Mutating a nanobody against a Streptomyces polyketide cyclase

The nanobody covered a sheet of strands on a Streptomyces polyketide cyclase, along with adjoining loops and the N-terminus. This surface mixed charged side chains with leucine, valine, threonine and glycine. Every structure and outcome here came from computation, and binding was never tested in the laboratory.

Target sequence: MTATEHEIFVNVPVQNVWATLTDPAHRQRWYGAGELTVEVEEPMRTFAFRSGSGLVGFTLQIGPGGTRVLLRETERSPRDWDAALAEISEVAQSLS

Starting nanobody: EVQLVESGGGLVQTGGSLRLSCTASGSISIFFFMGWYRQVPGTQYELVAGILKSGSPMYEDSVKGRFTISRDNAKNTLYLQMNSLKPEDTGMYYCAGWIFRDLSESWGQGTQVTVSS

Predicted structure:
């Protein structure tokens, strides 16, 4: 298994995480300004977009008292996804 | 689980061509993204070419114009046509398929491509 993946759990409803991922205003915090080429948008479940010659995908799962957030890359990148996921967690919590 | 098997690798001279095939044990339409990856000893895996379920291809800059990825859903096969091969294209080539929604992926065992100078 050579896929790159990262996982966090955020003690918020899945709607908060979804808004954090899909609203451009919130995306500035964890990803940066600019356009995304979105390839998968399944509300409250999957959000994937083009990155380099591949894709970056987020998968959300409702868990006890919160939301599991899994990030996978089809090609490893130099981006610090641990830092980005920490920002996603902070923003999602601020929306409650 | 869908199994993937690569074929078509081999030894070829600089400037030559090879066509890699990746045959699936089931429908490849389940994969939103399929790709060819290569590994050169001492390096990380690199995505060489990818293709979306829609048929839209993506290429690493170093192979653009020389390699062509395609998929045939009726035959459950992914292809990589490699033209104008160079010694730096040498490596183990892997086929992979990705399903983001249920967090699964499938990988082949690889096929060796060796390009002699």

Residues were numbered sequentially along each chain, without an antibody scheme. Initially, the binder's F32 and F33 (CDR1) and L52 and M58 (CDR2) lay around target L55, while CDR3 stretched from target E42 across R72 to M1. Each trial mutated the parent sequence, meaning the best design so far, and was compared with it.

Trial 1, Y59D in CDR2 with I99V in CDR3, was superior by the score. The tyrosine had only grazed target S53, whereas aspartate, a good acceptor, hydrogen-bonded to it. Residue 99 gave up a marginal contact with target R72. Binder M58 gained a backbone hydrogen bond to target R50 as binder S56 lost its bond there. The S53 bond may have helped, although neither mutation was tested alone. Both entered the parent sequence.

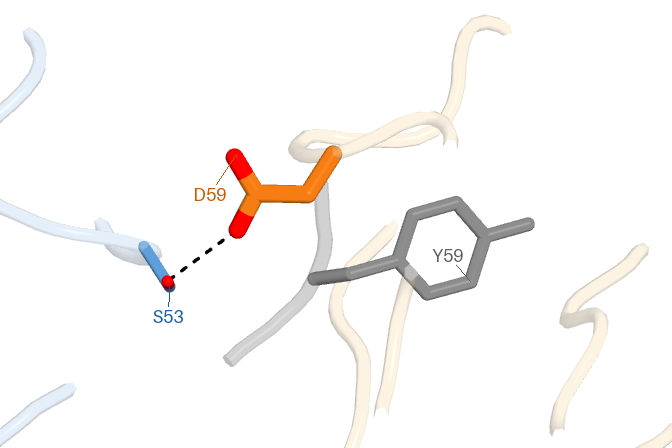
Y59D beside target S53, with the old side chain gray, the new one orange and target residues blue. Each close-up shows one of several predicted models, with close polar atoms joined by dashes; the text counts only contacts that most of the models share.

Trial 2 paired M58Q with L103F in CDR3 and proved far inferior. Methionine had rested against target R50, S53, G54 and L55; the polar glutamine made only a hydrogen bond to R50. Phenylalanine at 103 kept target L70 and reached T59, Q61 and R68, but the backbone bond to R72 disappeared. The extra ring contacts apparently could not offset these losses.

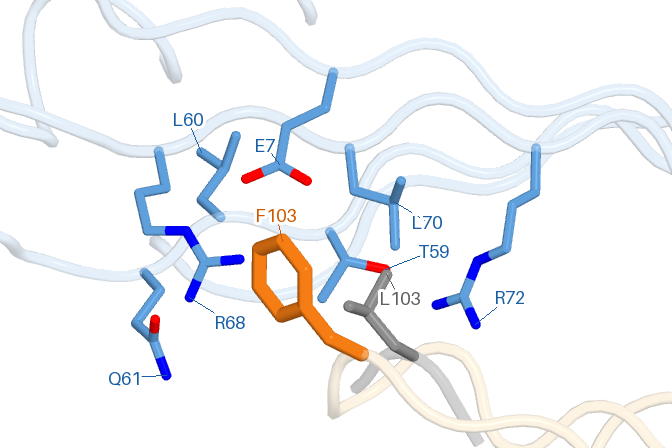
L103F among target T59, Q61, R68, L70 and R72.

In trial 3, R101F and L103I, both in CDR3, scored far below the parent sequence. Arginine had formed a salt bridge with target E42 while lying against the like-charged R45, and leucine had touched target L70. The mutant could not be placed reliably, so the effects of removing the charge and moving the leucine's branch remained unknown.

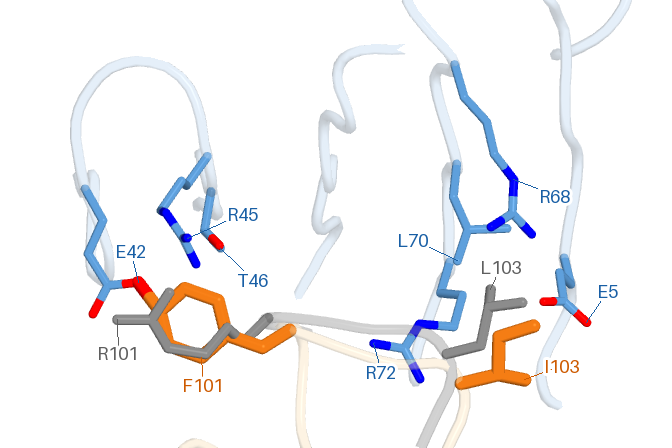
R101F and L103I with target E42, R45, L70 and R72.

F33V and M58A made trial 4 far inferior by the score. Phenylalanine had covered target G54, L55 and T74, sharing the first two with methionine. No dependable binding arrangement emerged. Glycine has no side chain and leaves room for a bulky partner, so shrinking both residues probably left this patch poorly covered.

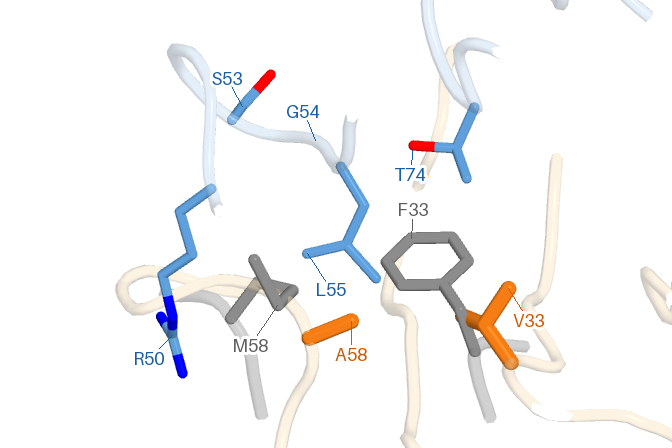
M58A and F33V near target R50, S53, G54, L55 and T74.

Trial 5 introduced F32S and F33S, and the design was far inferior. The two rings had lain against target V40 and the G54, L55 and T74 patch, respectively. The mutant's position was uncertain, but small, polar serines would be expected to bury much less of this surface.

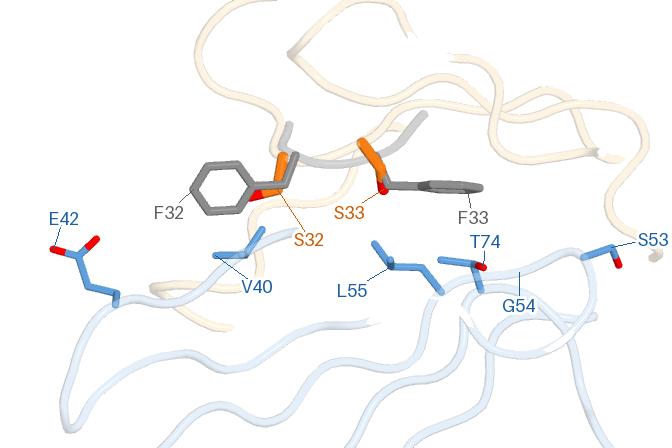
F33S and F32S near target V40, G54, L55 and T74.

Trial 6 combined M58L with W98Y in CDR3 and came out inferior. Leucine kept the backbone bond to target R50 and contact with S53, G54 and L55, but no longer leaned on R50, perhaps because it is shorter than methionine. Tyrosine retained tryptophan's contacts with target R72 and T74 while losing E73. Nearby, binder F33 slipped off target G54, and binder L47 off S53.

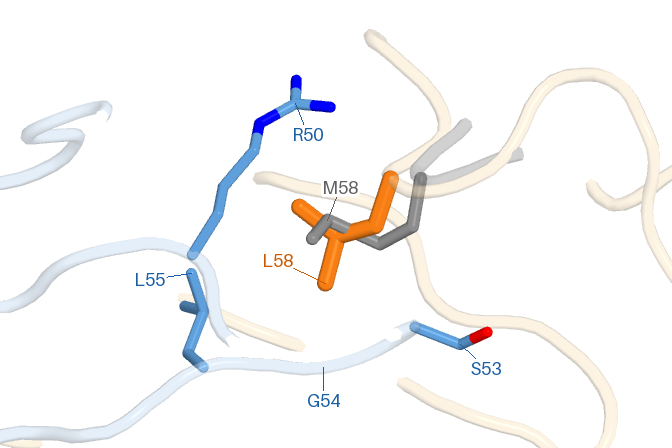
M58L beside target R50, S53, G54 and L55.

For R101Y with D102E in CDR3, trial 7 returned an inferior score. Tyrosine gave up the salt bridge to target E42 and merely brushed R45, T46 and T59. Residue 102, previously at the margin, gained a backbone hydrogen bond to target R72. That gain seemingly fell short of compensating for a ring with little to rest on.

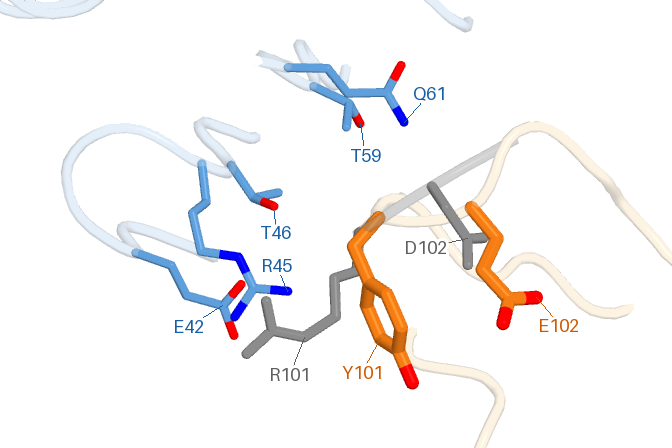
R101Y and D102E near target E42, R45, T46, T59 and Q61.

L52N and L103K, in trial 8, were inferior by the score. Asparagine hydrogen-bonded to target E39, replacing leucine's packing against E39 and L55. Lysine lost target L70 and the backbone bond to R72, whose positive charge may have disfavored it. Binder M58 also lost its backbone bond to target R50 and its contact with G54.

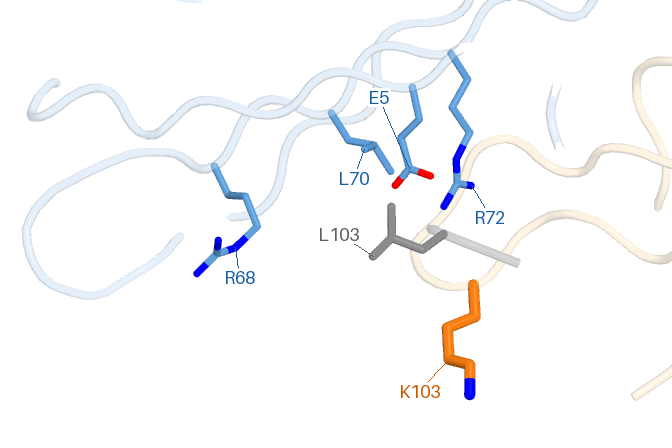
L103K near target E5, R68, L70 and R72.

Trial 9 tested F33N with R101H, a far inferior combination. It removed the ring over target G54, L55 and T74, along with the arginine that reached E42. No trustworthy complex was predicted, though the result fitted the idea that position 33 needed hydrophobic bulk.

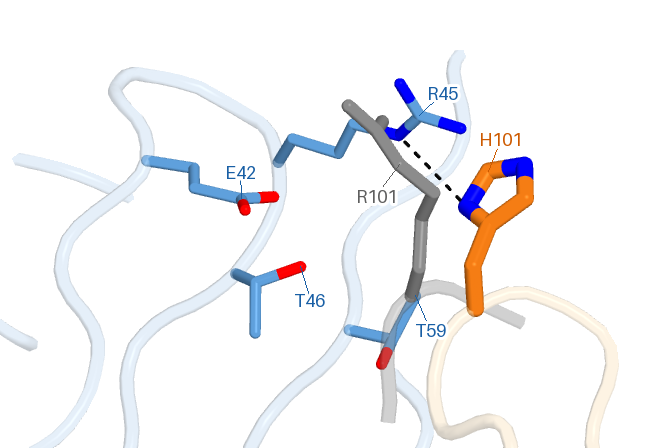
R101H near target E42, R45, T46 and T59.

In trial 10, F100T and R101V in CDR3 left the design inferior to the parent sequence. Phenylalanine had lain across target L55, G57 and T74, with a backbone bond to T59. Threonine instead touched target V40 and bonded through its backbone to T46. Valine replaced the salt bridge with backbone bonds to target R45 and T46. These new bonds probably did not repay the lost aromatic cover.

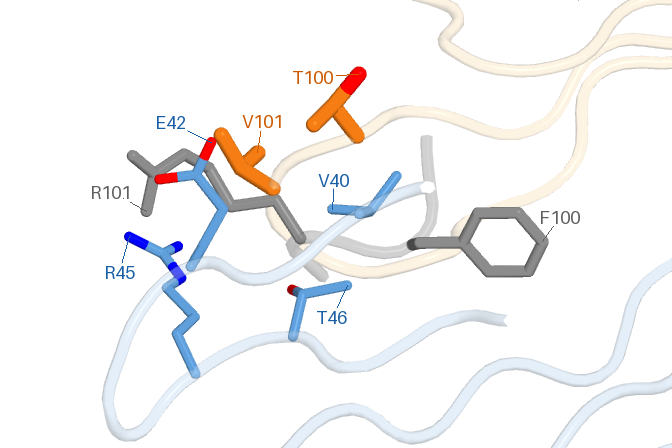
F100T and R101V near target V40, E42, R45 and T46, with the old binder laid onto the new pose.

Trial 11 brought together L52Y and E105L in CDR3 and was far inferior. Leucine had fitted against target E39 and L55, and glutamate had hydrogen-bonded to target T2, despite lying near the like-charged E5. Crowding at 52 or the loss of that bond could have mattered, but no reliable model was available to distinguish them.

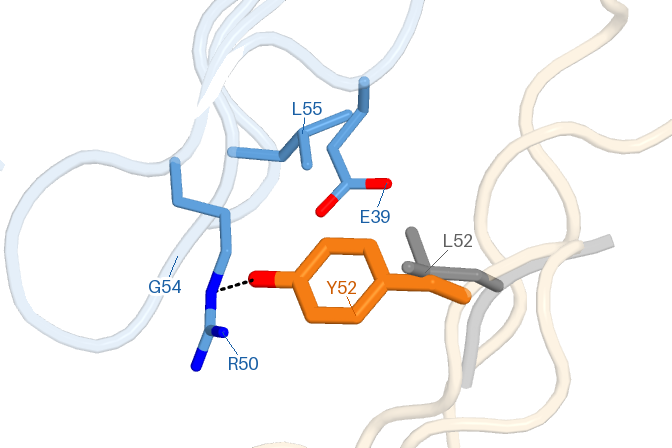
L52Y near target E39, R50, G54 and L55.

The score for trial 12, F100Y with E105Y, was far inferior. Tyrosine at 100 touched target V40 instead of L55, G57 and T74, and the backbone bond to T59 vanished. Its added hydroxyl may have suited the original site poorly. Residue 105 exchanged its bond to target T2 for contact with A3, and binder D59 lost its bond to target S53.

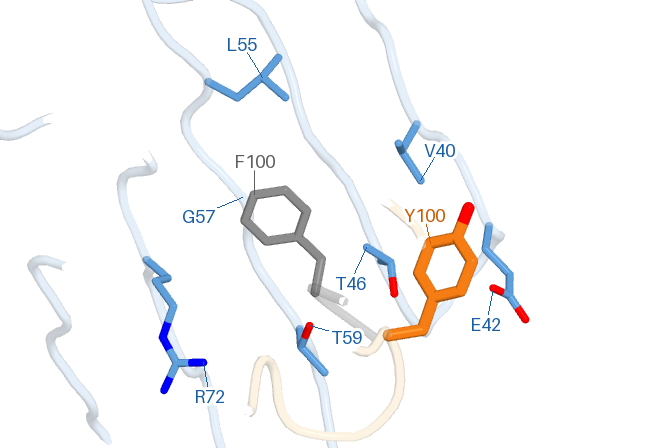
F100Y among target V40, L55, G57, T59 and R72.

With M58N and R101H, trial 13 scored far below the parent sequence. Short, polar asparagine replaced the methionine spanning target R50 to L55, and histidine replaced the partner of target E42. The binder's placement was unresolved, and because both designs containing R101H carried another mutation, its own effect stayed unclear.

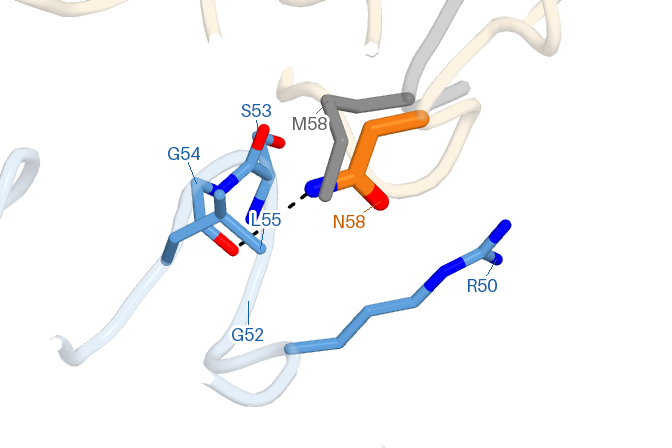
M58N near target R50, S53, G54 and L55.

Trial 14, L52G plus R101G, was far inferior by the score. The side chains that had met target E39 and L55, and E42 and R45, were gone, and no convincing arrangement was found. Glycine also loosens loops, which may have added to the cost.

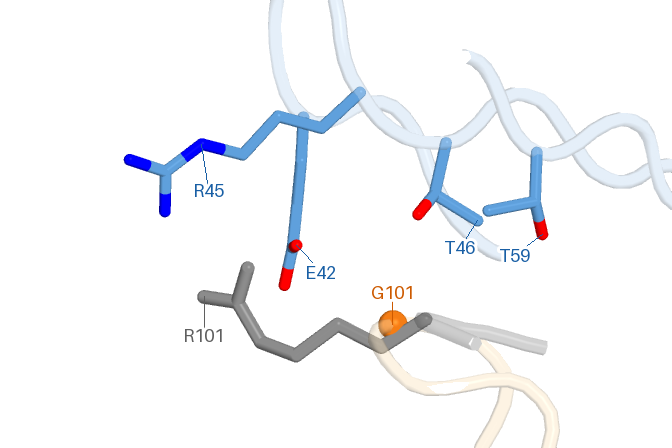
R101G near target E42, R45, T46 and T59.

Trial 15 joined W98Y with R101T and was superior by the score. Tyrosine kept target T74, left R72 and E73, and reached A3. Threonine gave up the E42 salt bridge, removed a positive charge from beside target R45, and bonded to R45 through its backbone. The salt bridge was therefore dispensable in this combination. Relief of repulsion may have helped, but every earlier replacement of R101, and W98Y itself, had appeared in inferior pairs, so neither mutation could take sole credit. Both joined the parent sequence.

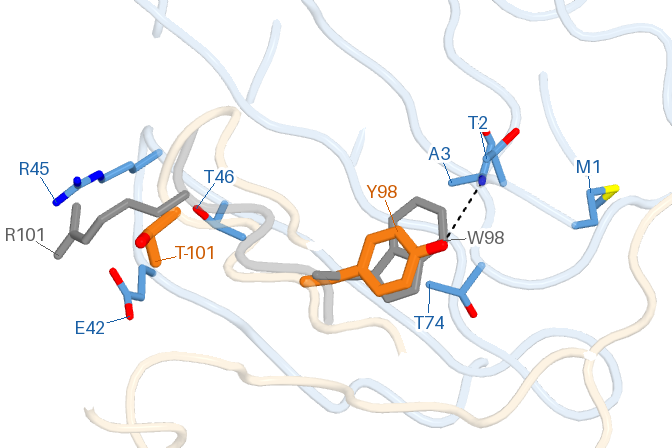
W98Y and R101T with target A3, E42, R45, T46 and T74.

Trial 16, L52I with S104D in CDR3, was far inferior to this updated parent sequence. Isoleucine, which branches closer to the backbone than leucine, kept target E39 but lost L55. Aspartate, like serine, only skimmed target R72. The lost contact may have contributed, but these small changes did not fully explain so large a drop.

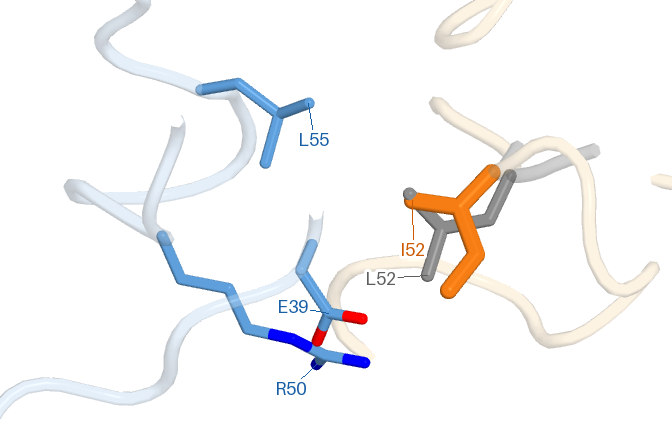
L52I beside target E39, R50 and L55.

The best design overall came from trial 15 and carried Y59D, W98Y, I99V and R101T. It was far superior to the starting nanobody by the score, with moderate confidence in its predicted interface.

Final nanobody: EVQLVESGGGLVQTGGSLRLSCTASGSISIFFFMGWYRQVPGTQYELVAGILKSGSPMDEDSVKGRFTISRDNAKNTLYLQMNSLKPEDTGMYYCAGYVFTDLSESWGQGTQVTVSS

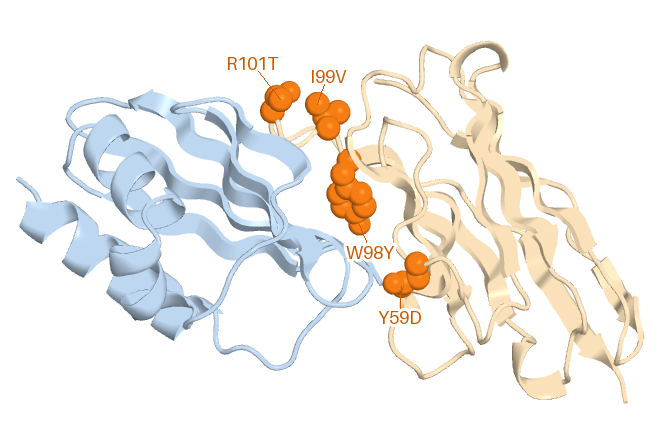
The whole final complex, with the target pale blue, the binder pale orange and side chains that differ from the start as orange spheres.

The predictions favored hydrophobic cover around target L55, supplied by phenylalanines at binder positions 33 and 100, leucine at 52 and methionine at 58. Binder F32 covered target V40, L103 met target L70, and an aromatic residue at 98 joined framework Y37 on target T74. Around this core, they favored aspartate at binder 59 for target S53, a small, uncharged threonine at 101 beside target R45, and CDR3 backbone bonds to target R45, T46, T59 and R72.

The changes to avoid were smaller or more polar residues in the hydrophobic core, large rings at binder 101, and lysine beside target R72. Even close substitutes at binder 52, 58, 100 and 103 appeared only in inferior designs. Because mutations always came in pairs, these preferences remained inferences about predicted binding.